Engineer: The target is an HNH domain-containing protein from bacteria.

Target sequence: MAYKNIEDRKAASKRHYYANKLKYLERNQKYRKYIKDLVRDIKEKTPCADCGVNYPYYVMDFDHLENQEKSNIISFFAQTGRVGALKLELAKCEVVCSNCHRARTHKRLE

Starting nanobody, numbered sequentially along the chain: DVQLQESGGGSVQAGGSLTLSCTASGLNVINFLMGWYRQAPGKERELIATIVPYGIPIYKDSVQGRFIITRDNTGDNTKSTVTLQMNRLKPEDTAVYYCNTERRSRGIETWGQGTRVTVSS

Folding the sequences together gives this model.
């Protein structure tokens, strides 16, 4: 068997990690670009949930909703294990423009 | 607030295909969660397919690879249509199928009246 003692197993694990570090960093950069592009695309294509108006992505916010654990659809996403953490969190959000988002935030403090 | 109109369904032989459609009408319905449920005789209603408002469809294992859910939002934000294309149907797919919407910010669900699907062996 390879890696018959603790020091050999630890050394092999470290070599494997560092040998793949460049590939890991490249995947992280591509993933961050994917997320950025996805978020912009959603904001550009989704009208505000409150006023119904479409705005440029930089006017739009994701408003994270409360009590989403009671949703059968959200629970189904969480239980399947097929949805990445990003998409699960986005499913718990609505897209709202900055004005409506500020109004929502104020009402929640009242 | 939200109105649902279901169509499709009927009887087919095992191995056949059917397409169900559900149109949700109401203010900003494109932001609602939508899904298909079914209830077989003597069983509880179960969620079988859904599509995130911005993302990938998710299916129950028993229909994965056979059913296809799609969502089309018409030219404004007041109508959203979900379609369930059911392929390679099996007798165990026999059920009443229900369209469902969830308006998450207000905790409101709306249910379709149900569409019967019968698959003969």
């Amino acid at each position: 068997m390879a890696y018959k003692n603790i020091e050999d197993r630890k050394a092999a694990s470290k070599r494997h990690y560092y040998a793949n570090k460049l590939k890991y960093l490249e995947r992280n950069q591509k993933y961050r670009k994917y997320i950025k592009d996805l978020v912009r695309d959603i904001k550009e294509k989704t009208p505000c949930a409150d006023c119904g108006v479409n705005y440029p992505y930089y006017v739009m916010d994701f408003d994270h909703l409360e009590n989403q654990e009671k949703s059968n659809i959200i629970s189904f996403f969480a239980q399947t294990g097929r949805v990445g953490a990003l998409k699960l969190e986005l499913a718990k959000c609505e897209v709202v423009c900055s004005n409506c988002h500020r109004a929502r935030t104020h009402k929640r403090l009242e | 607030d939200v109105q649902l109109q279901e169509s499709g369904g009927g009887s087919v032989q095992a191995g056949g295909s059917l397409t169900l459609s559900c149109t949700a009408s109401g203010l900003n319905v494109i932001n609602f969660l939508m899904g298909w449920y079914r209830q077989a005789p003597g069983k509880e209603r179960e969620l079988i397919a859904t599509i995130v408002p911005y993302g990938i469809p998710i299916y129950k294992d028993s229909v994965q690879g056979r059913f296809i859910i799609t969502r089309d939002n018409t030219g404004d934000n007041t109508k959203s249509t979900v379609t369930l294309q059911m392929n390679r149907l099996k007798p165990e797919d026999t059920a009443v199928y229900y369209c469902n919407t969830e308006r998450r910010s207000r905790g409101i669900e709306t249910w379709g009246q149900g569409t019967r699907v019968t698959v003969s062996s």

Analyst: All the structures and binding effects here come from computation, not measurement.

Engineer: The first mutant combines Ile30Thr, Ile58Phe and Glu102Ser. The binder's Ile30 rests on target Pro47, Ile58 on target Phe76, Phe77, Thr80 and Val83, and Glu102 hydrogen-bonds to target Ser71 and the Asn72 backbone. Does this weaken or strengthen binding?

Analyst: It weakens predicted binding greatly, and no reliable pose emerges. With three contact sites changed together, none can be singled out.

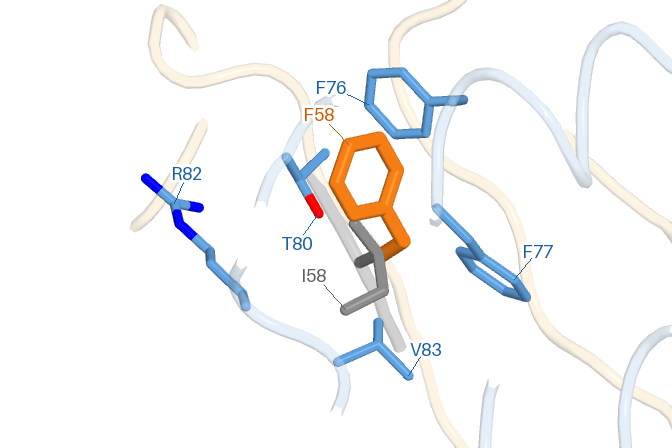
Ile58Phe overlaid on the parent's pose near target Phe76, Phe77 and Val83, with the old side chain gray, the new orange and target residues blue. Here and below, any dashes link polar atoms that lie close in one sampled model; only those that persist from model to model count as bonds in the text.

Engineer: Take Tyr54Leu, Arg104Lys and Ser105Arg. Tyr54 lies against target Ile42, Leu90 and Val95. The binder's Arg104 hydrogen-bonds to the target's Ala91 and Cys93 backbones, while Ser105 grazes target Leu65. Is binding diminished?

Analyst: Yes, diminished in the prediction. Leu54 trades target Val95 for Lys87, and Lys104 keeps those backbone bonds. Arg105 forms a salt bridge with target Asp50 but sits near the target's own Arg104, so repulsion may offset that gain.

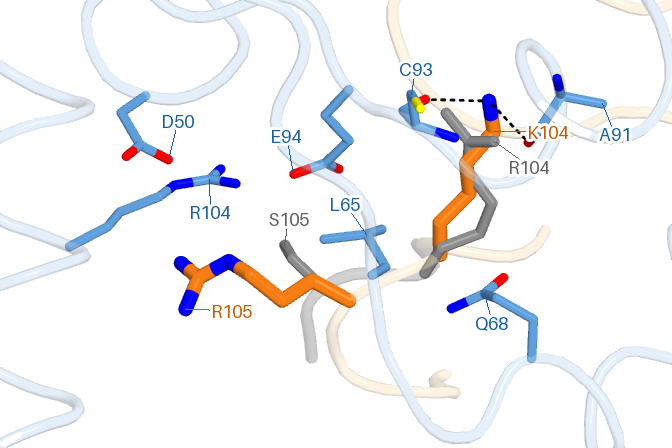
Arg104Lys and Ser105Arg beside target Asp50, Leu65 and Arg104.

Engineer: Should I expect Glu102Ser with Ser105Val to boost binding? In CDR3, Glu102 bonds to target Ser71 and Asn72, and Ser105 brushes target Leu65 and Glu94.

Analyst: No, expect a decline, with no dependable pose. Serine may be too short to make the glutamate's hydrogen bonds, though Val105 could also contribute.

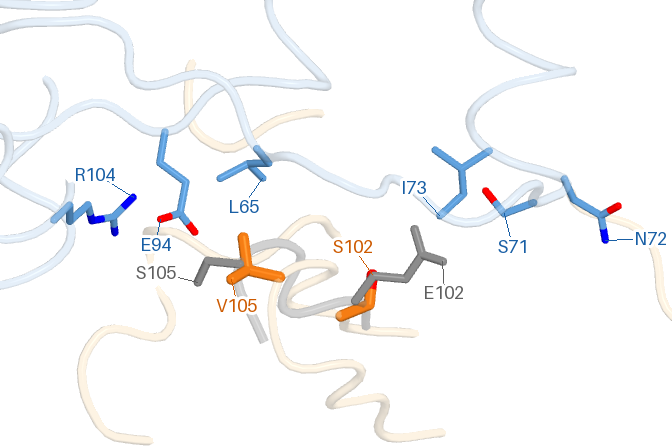
Glu102Ser and Ser105Val with target Leu65, Ser71, Asn72 and Glu94.

Engineer: In CDR2, Pro57 has no steady contact, while Ile58 covers target Phe76, Phe77, Thr80 and Val83. Can a Pro57Leu, Ile58Asp mutant out-bind the parent sequence?

Analyst: Yes, it is predicted to, and it becomes the parent sequence. Asp58 hydrogen-bonds to target Thr80 and forms a salt bridge with target Arg82, while Leu57 only skims the surface. An acid plausibly suits this polar rim of a hydrophobic patch.

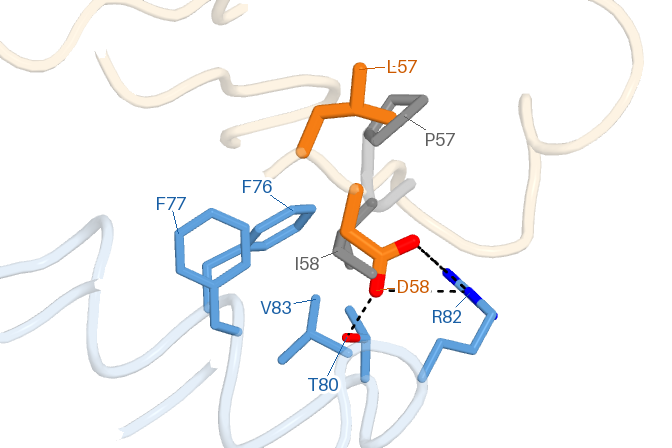
Ile58Asp and Pro57Leu near target Phe77, Thr80 and Arg82.

Engineer: How would Ile30Tyr with Glu109Gln change the interaction? Ile30, in CDR1, sits on target Pro47, and Glu109 just reaches target Asn72.

Analyst: It would weaken it sharply in the model, leaving no trustworthy pose. The bulkier ring or the lost charge could be responsible.

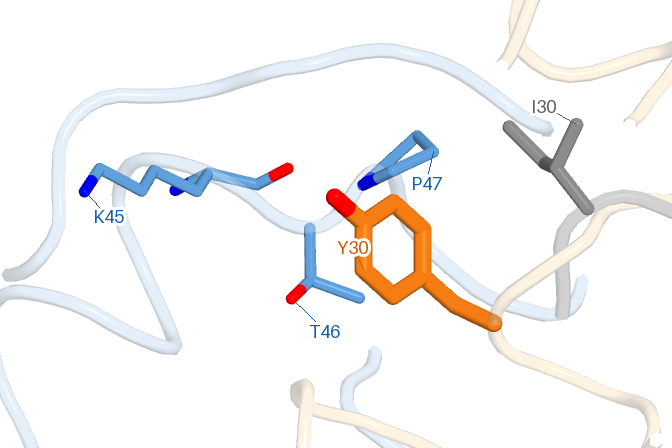
Ile30Tyr overlaid on the parent's pose beside target Lys45, Thr46 and Pro47.

Engineer: Glu102 hydrogen-bonds to target Ser71, and Glu109 grazes target Asn72. Briefly: Glu102Gln plus Glu109Gln, and binding?

Analyst: Predicted binding is badly impaired. Neither glutamine holds a contact, the pose shifts, and the binder loses packing on target Ile73 and Phe76. Glutamine is about glutamate's size, so losing one or both charges is the likely cause.

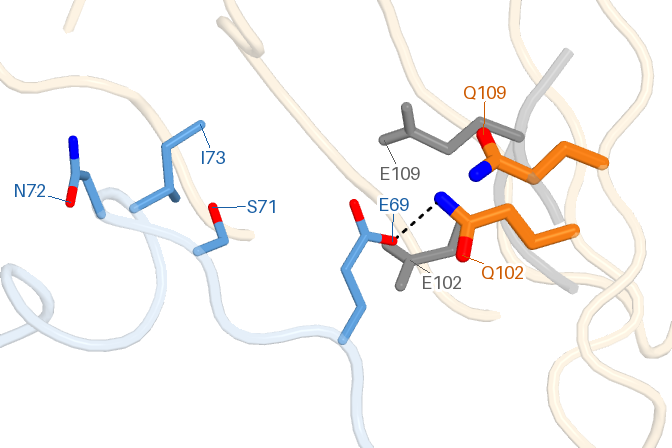
Glu102Gln and Glu109Gln with target Glu69, Ser71, Asn72 and Ile73.

Engineer: Do Ile30Tyr, Arg103Trp and Glu109Gln together weaken or strengthen binding? Ile30 meets target Pro47, Arg103 has no steady partner, and Glu109 brushes target Asn72.

Analyst: They weaken predicted binding severely, with no credible pose. Adding tryptophan does not rescue the other two substitutions.

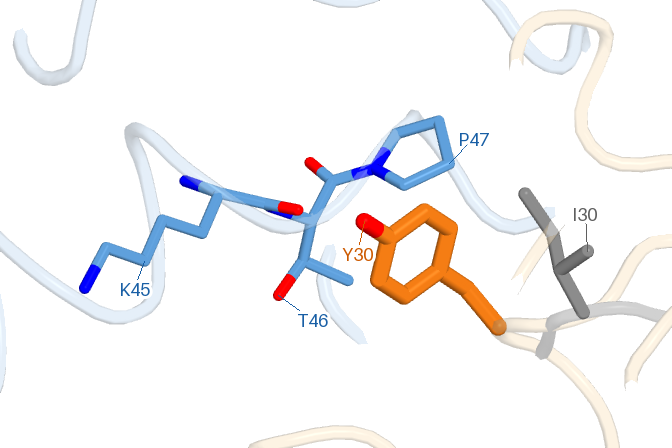
Ile30Tyr overlaid on the parent's pose near target Thr46 and Pro47.

Engineer: Consider Ile30Tyr, Thr50Ile and Tyr54Glu. Ile30 touches target Pro47, and Thr50 target Ile73, Phe76 and Phe77. Tyr54 lies on target Ile42, Leu90 and Val95 and bonds to the Leu90 and Cys93 backbones. Is binding diminished?

Analyst: Yes, greatly diminished in the model. Tyr30 adds target Thr46 and Ile50 keeps the threonine's partners, but Glu54 retains only target Ile42. That is the clearest loss, although the mutant does not isolate it.

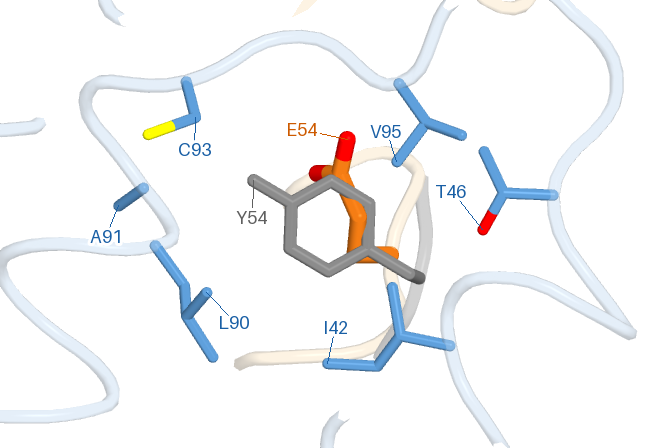
Tyr54Glu among target Ile42, Leu90, Cys93 and Val95.

Engineer: Should I expect Ile30Tyr alone, at the contact with target Pro47, to boost binding?

Analyst: No, expect a steep decline and no reliable pose. Tyrosine can stack well on proline, but this parent sequence seems not to accommodate it, for reasons the contacts don't reveal.

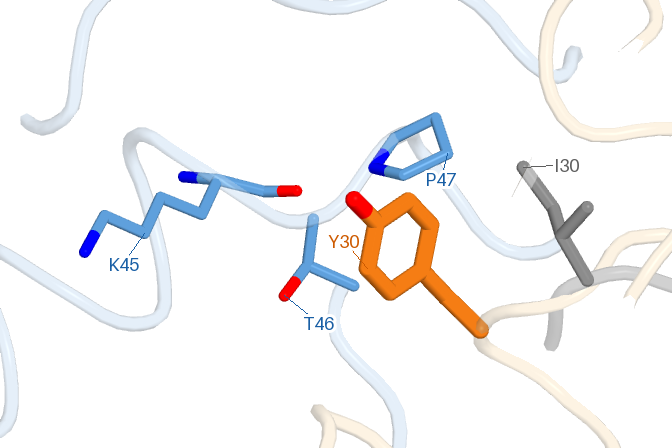
Ile30Tyr overlaid on the parent's pose, with target Lys45, Thr46 and Pro47.

Engineer: Can Tyr54Glu alone out-bind the parent sequence? It replaces the ring lying against target Ile42, Leu90 and Val95.

Analyst: No, it is predicted to fall far short, without a convincing pose. Putting a charge among hydrophobic side chains and backbone carbonyls is probably costly, as is losing the ring's packing.

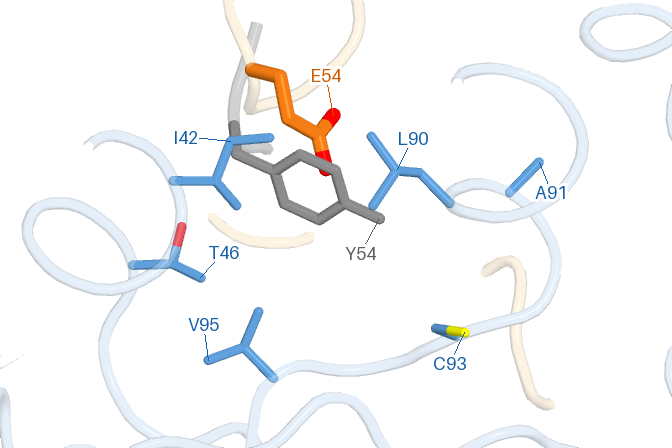
Tyr54Glu with target Ile42, Thr46, Leu90 and Val95.

Engineer: How would Ile30Tyr, Phe32Leu and Ile108Glu change the interaction? Ile30 contacts target Pro47, while the other two have no steady target contact.

Analyst: They would strengthen it, by prediction, and all three enter the parent sequence. Tyr30 stays on target Pro47, and the binder's Asn28 and Asn31 gain hydrogen bonds to the target's Cys48 and Pro47 backbones. Leu32 and Glu108 still make no steady contact. Since Tyr30 alone fares poorly, one or both apparently help indirectly, perhaps by letting CDR1 settle differently.

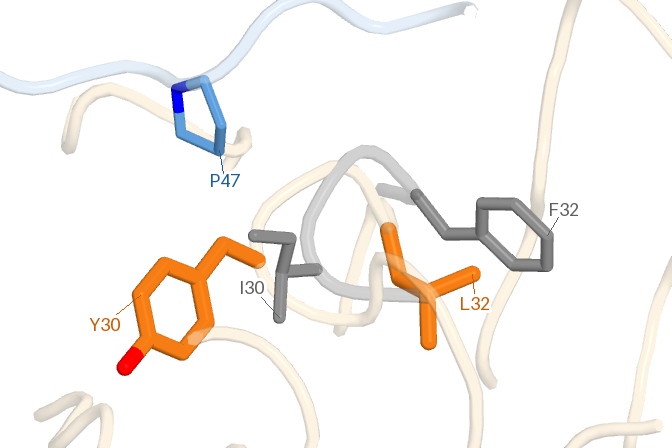
Ile30Tyr and Phe32Leu near target Pro47.

Engineer: Tyr54 still lies on target Ile42, Leu90 and Val95, and Glu102 now only grazes target Ile73. Briefly: Tyr54Glu plus Glu102Gln, and binding?

Analyst: The pair impairs modelled binding. Glu54 again keeps only target Ile42, and Gln102 merely brushes target Phe76. Losing the tyrosine probably matters most, given its effect alone.

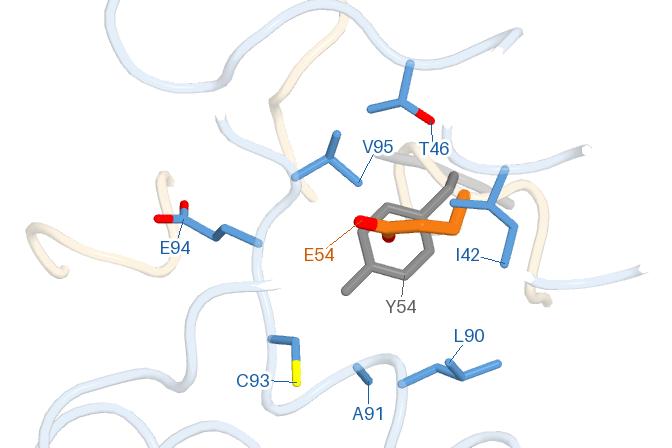
Tyr54Glu beside target Ile42, Leu90, Glu94 and Val95.

Engineer: Does Asn31Leu weaken or strengthen binding? Asn31 hydrogen-bonds to the target's Pro47 backbone and leans on target Ala49.

Analyst: It weakens predicted binding drastically, and no dependable pose remains. Leucine is similar in size, but its side chain cannot hydrogen-bond, which suggests that this bond anchors CDR1.

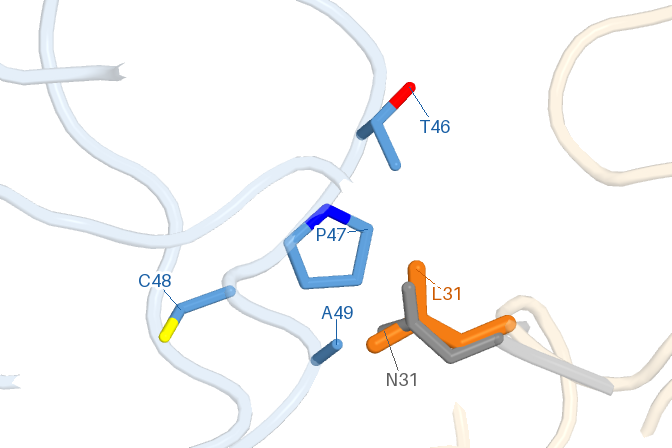
Asn31Leu overlaid on the parent's pose beside target Pro47, Cys48 and Ala49.

Engineer: The binder's Arg104 rests on target Leu65 and hydrogen-bonds to target Gln68 and the Ala91 and Cys93 backbones. Is binding diminished in the Arg104Val mutant?

Analyst: No, it is enhanced in the prediction, and Val104 joins the parent sequence. Valine gives up those bonds and nestles against target Leu65 and Asn67, while the binder's Glu102 gains bonds to the target's Asn72 and Ile73 backbones. A compact side chain may let CDR3 seat better, and it avoids the cost of stripping water from a charge.

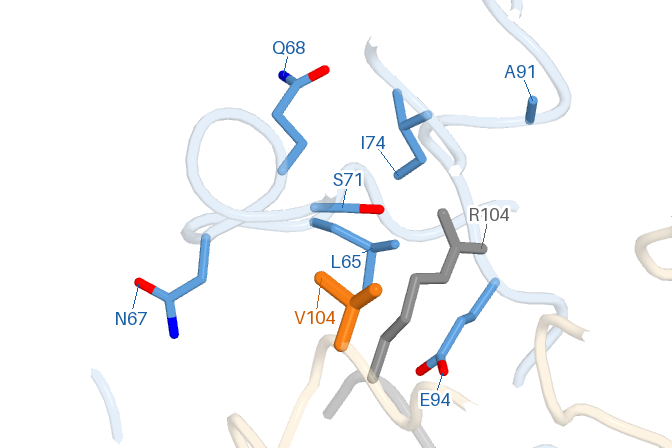
Arg104Val with target Leu65, Asn67, Gln68 and Ala91.

Engineer: Should I expect Asp58Ile to boost binding? Asp58 hydrogen-bonds to target Thr80 and pairs with target Arg82.

Analyst: No, expect a decline. Isoleucine adds packing on target Phe76 but loses both polar interactions. This reversal isolates position 58, suggesting that those interactions outweigh extra hydrophobic contact.

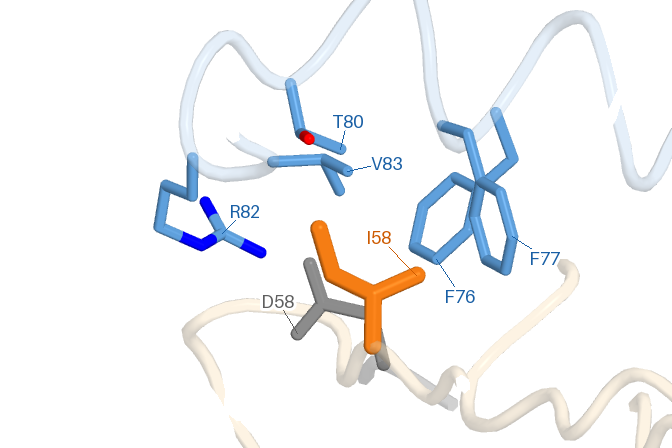
Asp58Ile near target Phe76, Thr80 and Arg82.

Engineer: Thr50 sits against target Ile73 and Phe76. Can Thr50Arg out-bind the parent sequence?

Analyst: No, it falls far short in the model. Arg50 finds no steady partner, the pose shifts, and the binder's Leu33 loses target Ile73 and Ile74. A long, charged side chain probably cannot fit this hydrophobic face.

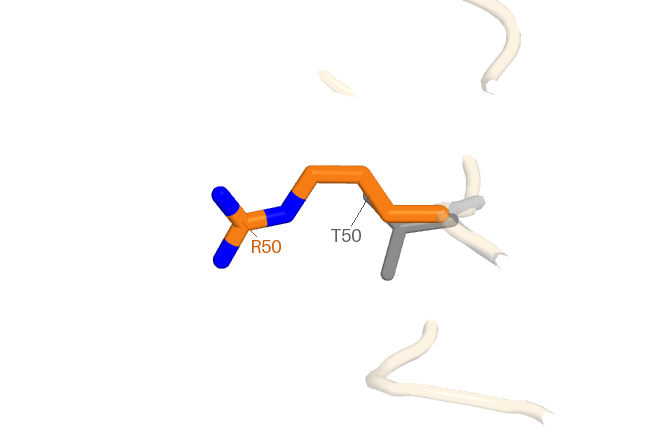
Thr50Arg with the old binder overlaid on the new pose, and no target residue close enough to be drawn.

Engineer: Which design is best overall?

Analyst: The one carrying Ile30Tyr, Phe32Leu, Pro57Leu, Ile58Asp, Arg104Val and Ile108Glu. It is predicted to bind far better than the starting nanobody, with a confidently modelled interface.

Its sequence: DVQLQESGGGSVQAGGSLTLSCTASGLNVYNLLMGWYRQAPGKERELIATIVPYGILDYKDSVQGRFIITRDNTGDNTKSTVTLQMNRLKPEDTAVYYCNTERVSRGEETWGQGTRVTVSS

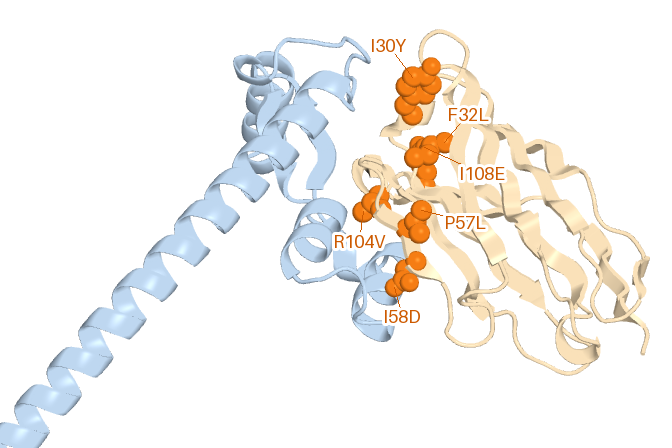
The final complex, with the target pale blue, the binder pale orange and the side chains that differ from the start as orange spheres.

Engineer: What does this target want from a binder?

Analyst: The predictions favor hydrophobic packing bordered by well-placed polar bonds. The binder's Leu33, Leu47, Thr50 and Val52 cover the target's helical face at Ile73, Ile74, Phe76 and Phe77. Binder position 54 does best with tyrosine, which packs on target Ile42, Leu90 and Val95 while bonding to the backbone.

Around that core, they favor aspartate at binder position 58 for target Thr80 and Arg82, asparagine at 31 for the target's Pro47 backbone, and compact valine at 104 against target Leu65. Glutamate at 102, facing target Ser71 to Ile73, looks worth keeping, though it is never changed alone.

They disfavor arginine at 50, glutamate at 54, leucine at 31 and neutralizing both Glu102 and Glu109. Tyrosine at 30 is favored only in the company of Leu32 and Glu108.